Researcher: The target is FAD assembly factor SdhE from Rhodospirillales: MAESLDIRRKRLKLLSHQRGMLETSLLLRAFAERFLPDLNADGLDRYEAVVDALDNDLMDWIVGKTPPPAHIDPGIIEIIKNIRNET

The starting nanobody, numbered sequentially along its chain, is: QVQLVESGGGLVQAGGSLRLSCAASGFTSPPLYDAWYRQAPGKEREWVAAIDVKGGTTKYADSVKGRFTISRDNAKNTVYLQMNSLKPEDTAVYYCYVLSPGVYWGQGTQVTVSA

Predicted complex (target, then binder):
């Protein structure tokens, strides 16, 4: 059976918390709380690509050490950077 | 059917001003996040400014602080970028970005600043 959007949002929220690195866990948790309830399948696809990234790669993008690759939406990375600057 | 249409680009002399508009259609509610990006020839697309509708804050790249202002007219569902004191290095295609419910990018509007 296909995963409902509601179940998918809950799964991605859980995966956002289950990071080996504390900082990425806190940042992705904050993003998920703020945006996941309103994202459609396309938005969730774009976020899931970020969730699937290795913590070291994700932090490199967030701190600006390397640009995100083509399959990672740079808009989502910029939102996460903005979240980081708020805390 | 969601669409973003940028307008307001053009050719301007250094020191001049332009106002970019990003008209959004097909949304049933305001987006949660609006931003402007730009891409100069041979360079990567870079973030310029953002307005976080839910948080009520605006943010700017260091290269444009004090010169550019992002704003939103909710009645028209339109985001603006007021660009003052333009420099040749501001020359780029400017793209509107919206998040919620999905990821949406505009087609871009050319801004050219001559010396």
């Amino acid at each position: 059976m296909a995963e409902s959007l509601d179940i998918r949002r809950k799964r991605l929220k859980l995966l956002s918390h289950q990071r080996g690195m504390l900082e990425t866990s806190l940042l992705l948790r904050a993003f998920a709380e703020r945006f996941l309830p309103d994202l459609n399948a396309d938005g969730l696809d774009r976020y899931e690509a970020v969730v699937d990234a290795l913590d070291n790669d994700l932090m490199d993008w967030i701190v600006g050490k390397t640009p995100p690759p083509a399959h990672i939406d740079p808009g989502i990375i910029e939102i996460i950077k903005n979240i980081r600057n708020e805390t | 059917q969601v669409q973003l249409v940028e307008s307001g680009g053009g050719l301007v002399q250094a020191g001049g001003s332009l106002r970019l508009s990003c008209a959004a259609s097909g949304f049933t509610s305001p987006p949660l996040y609006d931003a402007w990006y730009r891409q100069a020839p041979g360079k990567e697309r870079e973030w310029v400014a953002a307005i976080d509708v839910k948080g009520g804050t605006t943010k700017y790249a260091d290269s444009v602080k004090g010169r550019f202002t992002i704003s939103r007219d909710n009645a028209k569902n339109t985001v603006y970028l007021q660009m003052n004191s333009l420099k040749p290095e501001d020359t780029a295609v400017y793209y509107c970005y919206v998040l919620s419910p999905g990821v949406y990018w505009g087609q871009g509007t050319q801004v050219t600043v001559s010396a």

Modeller: Every structure and binding outcome here is computed rather than measured.

Researcher: The first round is K54R/P101A. The binder's K54, in CDR2, grazes target R34, while P101, in CDR3, rests against target N40 with a hydrogen bond between their backbones. What happens?

Modeller: Predicted binding is about the same, so the baseline stays. R54 bonds to target R34's backbone and forms a salt bridge with D38, and A101 keeps both N40 contacts. Losses elsewhere, including the binder's D52 salt bridge to R34, may offset the gains.

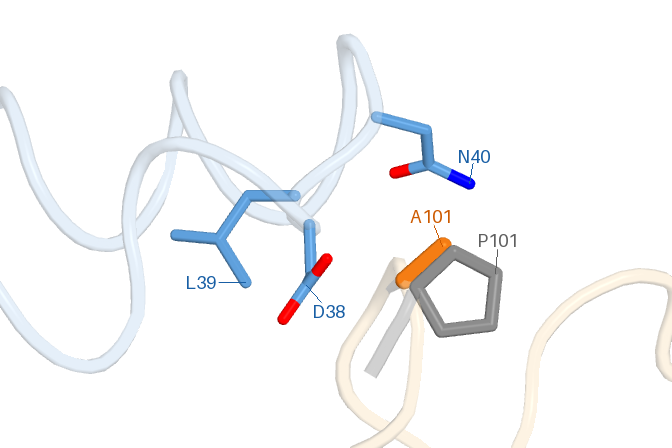
P101A beside target D38, L39 and N40, with the old side chain gray, the new one orange and target residues blue. Only one of the repeated predictions is pictured each time, with dashes for its possible hydrogen bonds; a bond that most other predictions lack is treated as absent in the text.

Researcher: What about K59S/P101Q? K59, in CDR2, lies against target N82, and P101 against N40.

Modeller: The predictions show no real change. S59 hardly reaches N82, and Q101 retains the N40 contacts, probably because a backbone bond can accommodate different side chains.

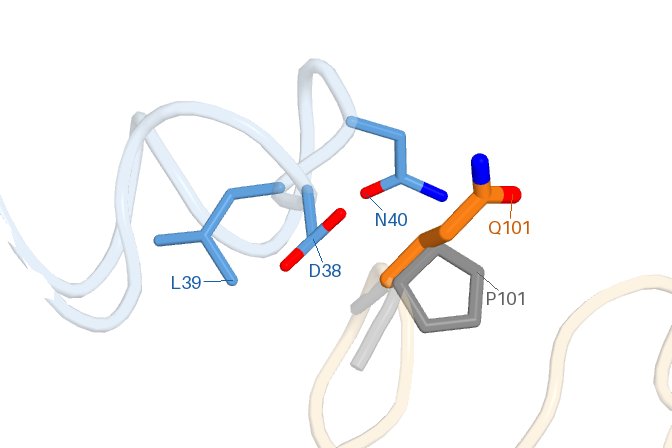
P101Q with target D38, L39 and N40.

Researcher: Next is Y97D/L99V/G102D/V103L, all in CDR3. Y97 hydrogen-bonds to target D73 and touches G75; L99 nestles among F31, F35, L39 and I79. G102 skims N40, D42 and G43, while V103 bonds through its backbone to D42 and meets R46 and D73.

Modeller: This is predicted to diminish binding sharply, leaving no reliable pose. New acids near target D73 and D42 could be repelled, and valine may underfill the hydrophobic patch, but the four effects cannot be separated.

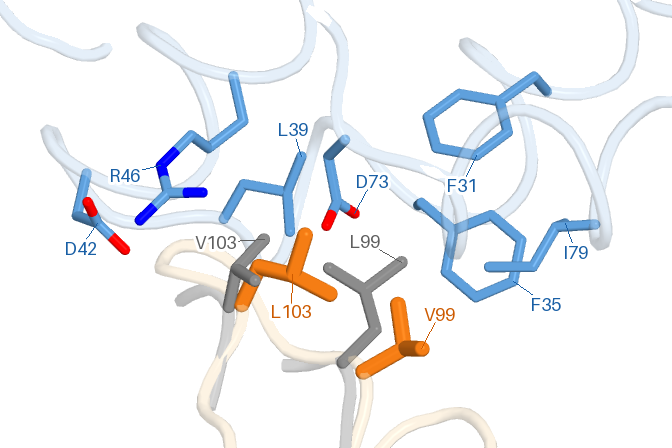
L99V and V103L laid onto the baseline pose, with target F31, F35, L39, D42, R46, D73 and I79.

Researcher: And K54S/Y97E? The lysine only brushes target R34, whereas the tyrosine bonds to D73.

Modeller: Again, predicted binding falls steeply and the placement is uncertain. Replacing an aromatic hydrogen-bond donor with an acid beside target D73 is a plausible cause, though K54S may contribute.

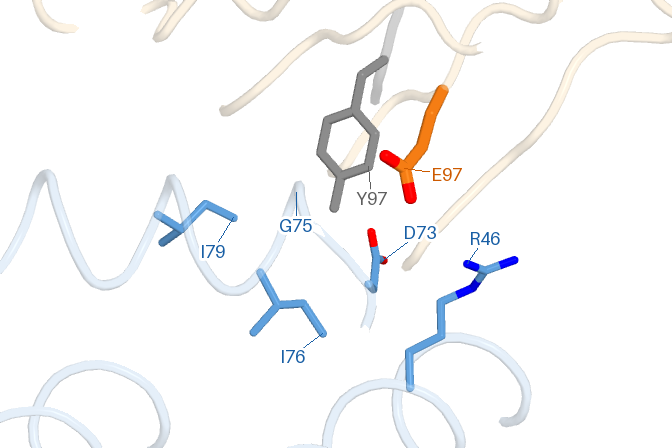
Y97E with target R46, D73, G75, I76 and I79.

Researcher: Take Y33V/L99K/S100T/G102E. Y33, in CDR1, leans on target I79, and L99 occupies the hydrophobic patch. S100 lightly touches target D38 and L39, and G102 sits near D42.

Modeller: The set is predicted to diminish binding greatly, with no dependable pose. Lysine would bring charge into a greasy site, and glutamate would approach another acid. Either might be costly.

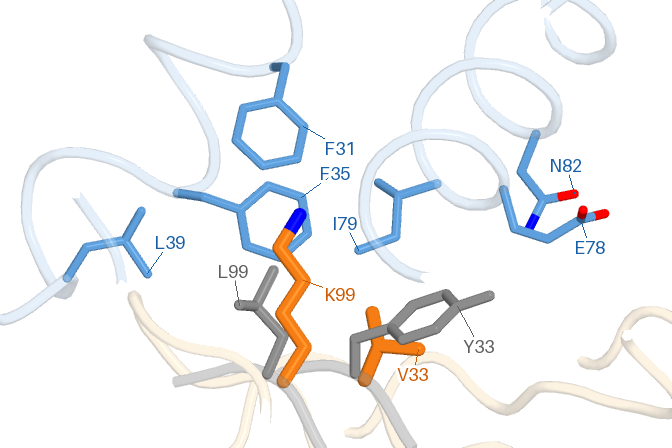
L99K and Y33V laid onto the baseline pose, with target F31, F35, L39, E78, I79 and N82.

Researcher: How does Y33M/A50T/G55W/K59Q fare? Y33 contacts target I79. In CDR2, A50 just reaches N82, K59 rests on it, and G55 has no consistent partner.

Modeller: It is predicted to diminish binding, despite new contacts. M33 adds target F35, T50 bonds to N82, W55 covers R34, and Q59 bonds to E86 and N82's backbone. However, the binder's Y97 and framework W105 lose packing against D73 and P74, which may matter more.

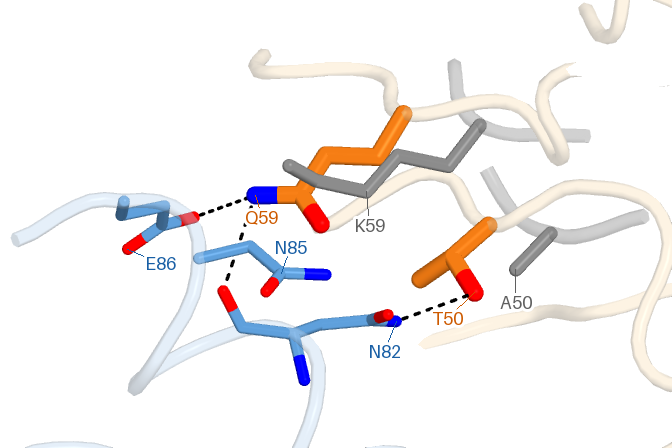
K59Q and A50T with target N82, N85 and E86.

Researcher: What does D52G do alone? This CDR2 aspartate forms a salt bridge with target R34 but also sits near the like-charged E86.

Modeller: It is predicted to diminish binding severely, and no convincing pose emerges. Glycine removes the bridge, but that bridge also vanished in the first round without a net penalty, so a loosened CDR2 may be part of the cause.

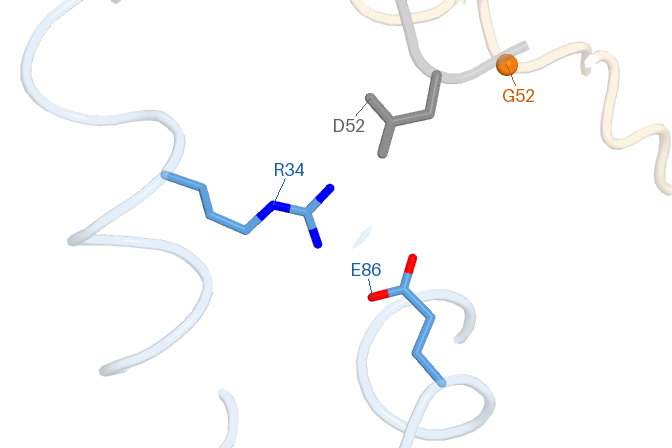
D52G with target R34 and E86.

Researcher: Now K54R by itself, where the lysine grazes target R34?

Modeller: Predicted binding holds level. Arginine also only grazes R34, and the binder's D52 bridge drops out. The D38 pairing from the first round is absent, so it seems to depend on context.

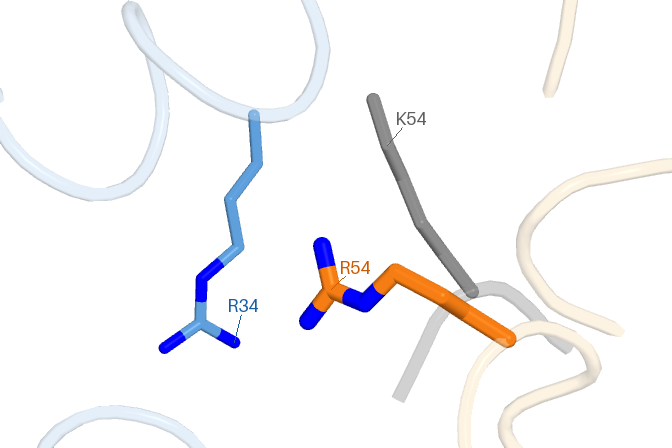
K54R beside target R34.

Researcher: And Y33E, replacing the ring that lies on target I79?

Modeller: There is little change in predicted binding. Glutamate still lies on I79, presumably through its methylene groups, although the binder's Y97 loses its packing on D73. A ring appears dispensable at 33.

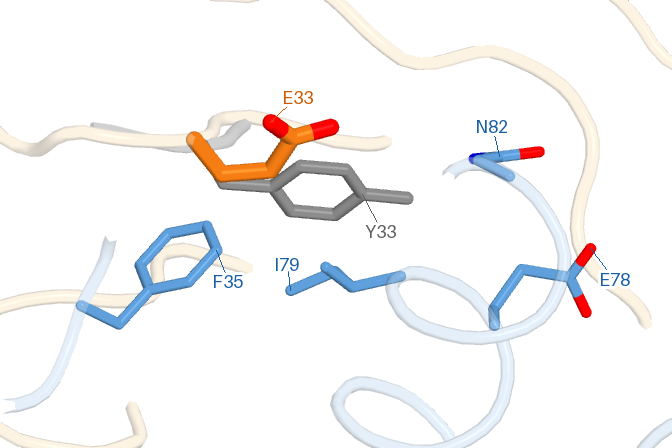
Y33E with target F35, E78, I79 and N82.

Researcher: Consider Y33F/G102D, with Y33 on target I79 and G102 skirting N40, D42 and G43.

Modeller: The pair is predicted to diminish binding heavily, without a trustworthy pose. Since position 33 tolerates even glutamate, I suspect aspartate next to target D42. All three variants with an acid at 102 fare badly, though none isolates it.

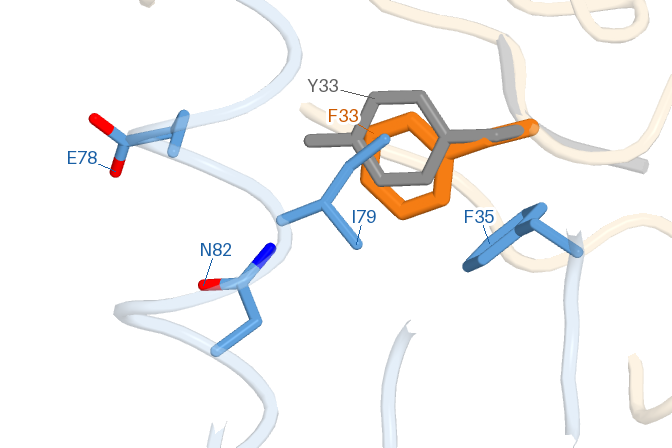
Y33F laid onto the baseline pose, with target F35, E78, I79 and N82.

Researcher: What of P101N, at the proline that packs and bonds with target N40?

Modeller: That edit is predicted to diminish binding. N101 keeps both contacts, while the binder's Y97 loses packing on target D73. Y33E shares that loss without a penalty, so the contacts leave this result unexplained.

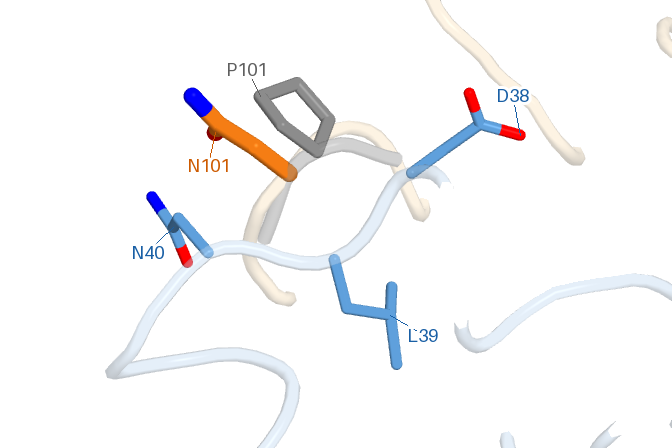
P101N with target D38, L39 and N40.

Researcher: Then comes L32K/D52S/P101S/V103P. L32, in CDR1, sits against target F35 and D38, D52 pairs with R34, P101 meets N40, and V103's backbone bonds to D42.

Modeller: Predicted binding drops a long way, and the pose is unresolved. Proline cannot donate a backbone hydrogen bond, serine cannot form a salt bridge, and lysine suits target F35 poorly. Any of these could contribute.

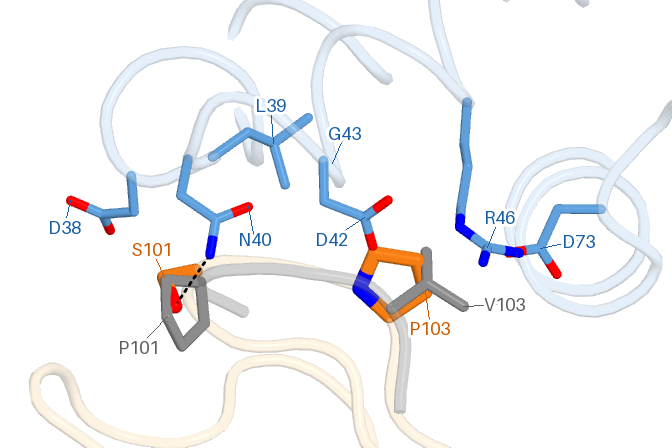
V103P and P101S with target D38, L39, N40, D42, G43, R46 and D73.

Researcher: How about D34I/P101A? The binder's D34, in CDR1, has no lasting target contact, and P101 adjoins target N40.

Modeller: Together they are predicted to boost binding, and both enter the baseline. A101 preserves the N40 contacts, I34 stays off the target, and the binder's L99 loses I79. The contacts don't explain the gain. Isoleucine might steady the nanobody's own strand, but D34I never appears alone.

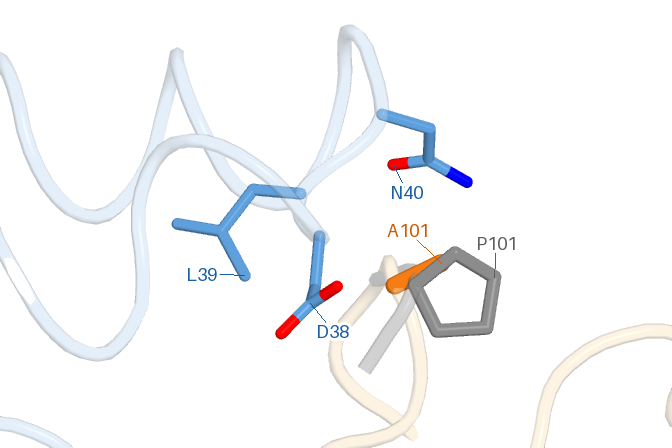
P101A near target D38, L39 and N40.

Researcher: On that baseline, take Y33F/K54D/K59V/Y97R. Y33 touches target I79, and K54 now lies on R34 and forms a salt bridge with D38. K59 brushes N82, and Y97 bonds to D73.

Modeller: They are predicted to diminish binding substantially, with no credible pose. D54 would face target D38 with a like charge. Arginine might complement D73, yet every variant replacing Y97 does poorly, hinting that the ring's fit matters.

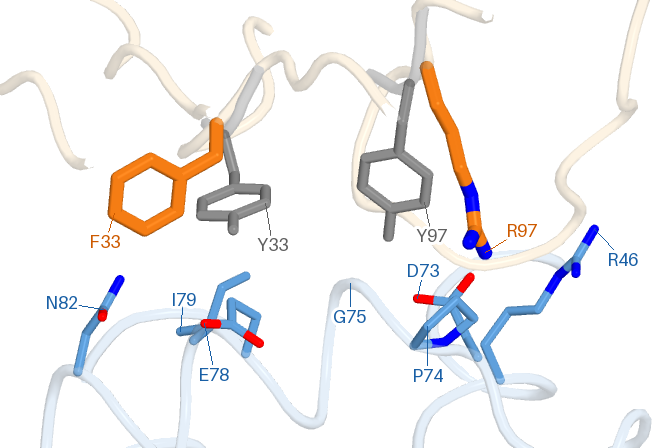
Y33F and Y97R laid onto the baseline pose, with target R46, D73, P74, G75, E78, I79 and N82.

Researcher: What happens with G102S, where glycine makes only glancing contact with target N40, D42 and G43?

Modeller: Serine is predicted to boost binding and is carried forward. It packs against target D42 and hydrogen-bonds to both D42 and G43's backbone. The binder's V103 gives up its D42 bond but gains I76. A small, neutral donor seems to suit this acidic spot.

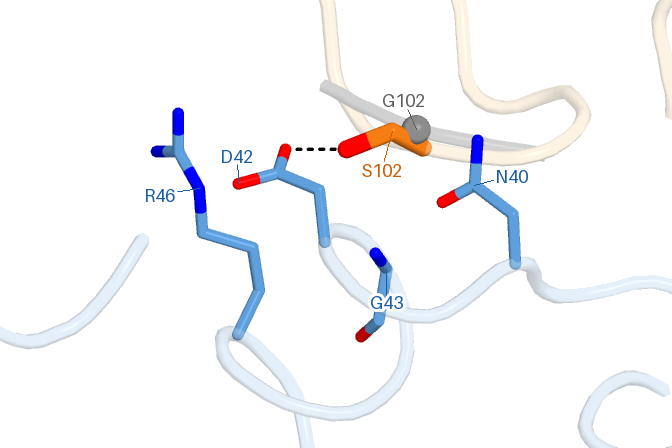
G102S with target N40, D42, G43 and R46.

Researcher: And Y33L/A101Y? Y33 now hydrogen-bonds to target N82 besides touching I79, and A101 holds the N40 contacts.

Modeller: The predictions show a large loss of binding and no settled pose. Leucine cannot make the N82 bond, and tyrosine may crowd N40, but neither edit is isolated.

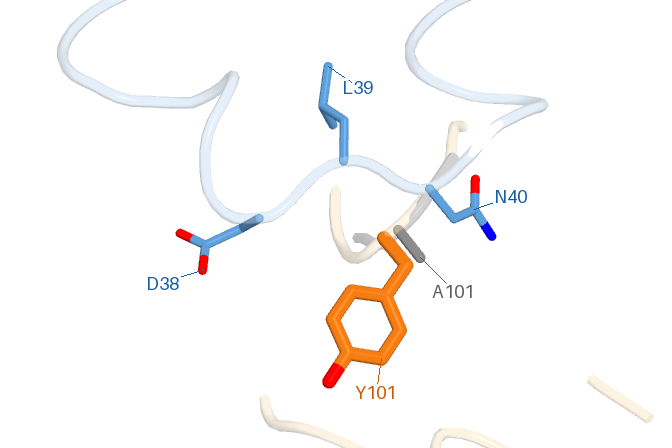
A101Y with target D38, L39 and N40.

Researcher: What about P31L, at a CDR1 position with no regular target contact?

Modeller: Predicted binding is essentially unchanged, so the baseline keeps proline. Leucine finds no partner either, which probably explains the indifference, though the binder's K59 gains packing on target N82.

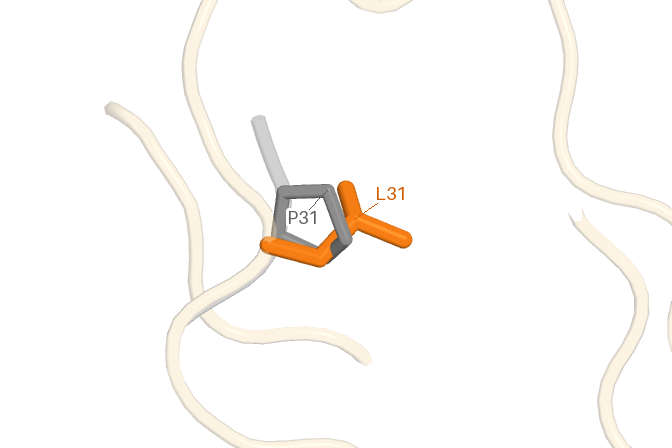
P31L, with no target residue close enough to draw.

Researcher: Now S29G/P31L/K54R/K59H. Neither S29 nor P31, both in CDR1, holds a target contact. K54 touches target R34 and pairs with D38, while K59 now forms a salt bridge with E86.

Modeller: This combination is predicted to boost binding and becomes the baseline. G29 and L31 remain off the target, R54 keeps the D38 bridge, and H59 packs against N82 and E86, hydrogen-bonding to the latter. The binder's P30 gains D38 and L99 gains L39, while V103 loses I76 and W105 loses its D73 bond. Histidine's fit or a more flexible CDR1 could be responsible; neither is isolated.

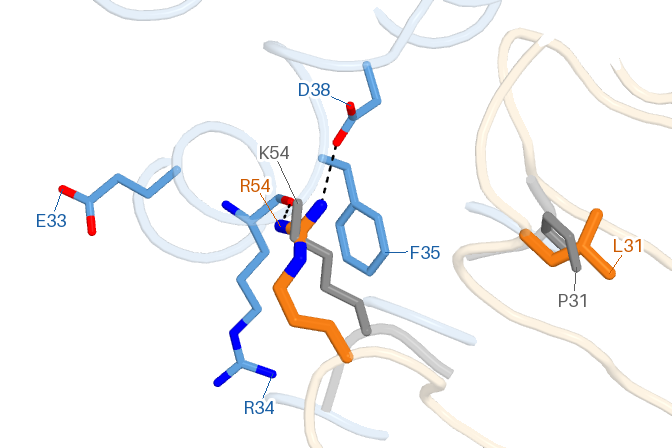
K54R and P31L with target E33, R34, F35 and D38.

Researcher: Which design comes out best overall?

Modeller: That one, carrying S29G/P31L/D34I/K54R/K59H/P101A/G102S. It has a confidently modelled interface and is predicted to bind far better than the start: QVQLVESGGGLVQAGGSLRLSCAASGFTGPLLYIAWYRQAPGKEREWVAAIDVRGGTTHYADSVKGRFTISRDNAKNTVYLQMNSLKPEDTAVYYCYVLSASVYWGQGTQVTVSA

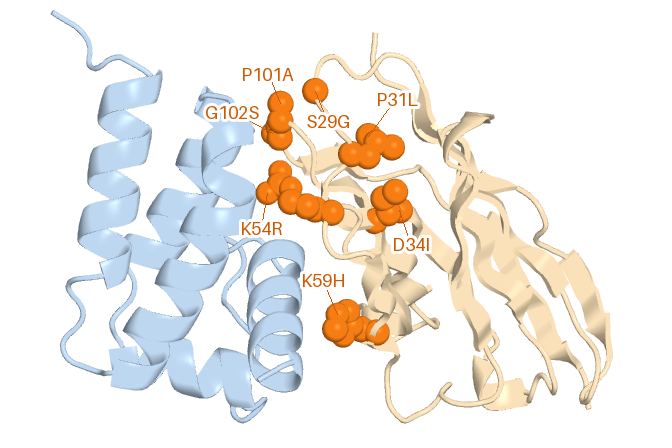
The final complex, with the target pale blue, the binder pale orange and side chains that differ from the start as orange spheres.

Researcher: So what does this target want from a binder?

Modeller: The predictions favor hydrophobic side chains at binder positions 32 and 99, covering target F35 and L39, and tyrosine at 97 against D73 and G75. Around them, the binder's Y33, W47, V103 and W105 pack on target I79, E78, R46 and P74, respectively.

At the polar edges, they favor aspartate at 52 facing target R34, a positive side chain at 54 facing D38, and histidine at 59 by N82 and E86. Alanine at 101 preserves the backbone bond to N40, and serine at 102 has the clearest support as a single improvement. Isoleucine at binder position 34 accompanies a gain without contacting the target.

They argue against glycine at 52 and asparagine at 101. Less certainly, since these edits come in groups, avoid acids at 102, charges at 97 or 99, and tyrosine at 101. Extra contacts alone do not guarantee better predicted binding.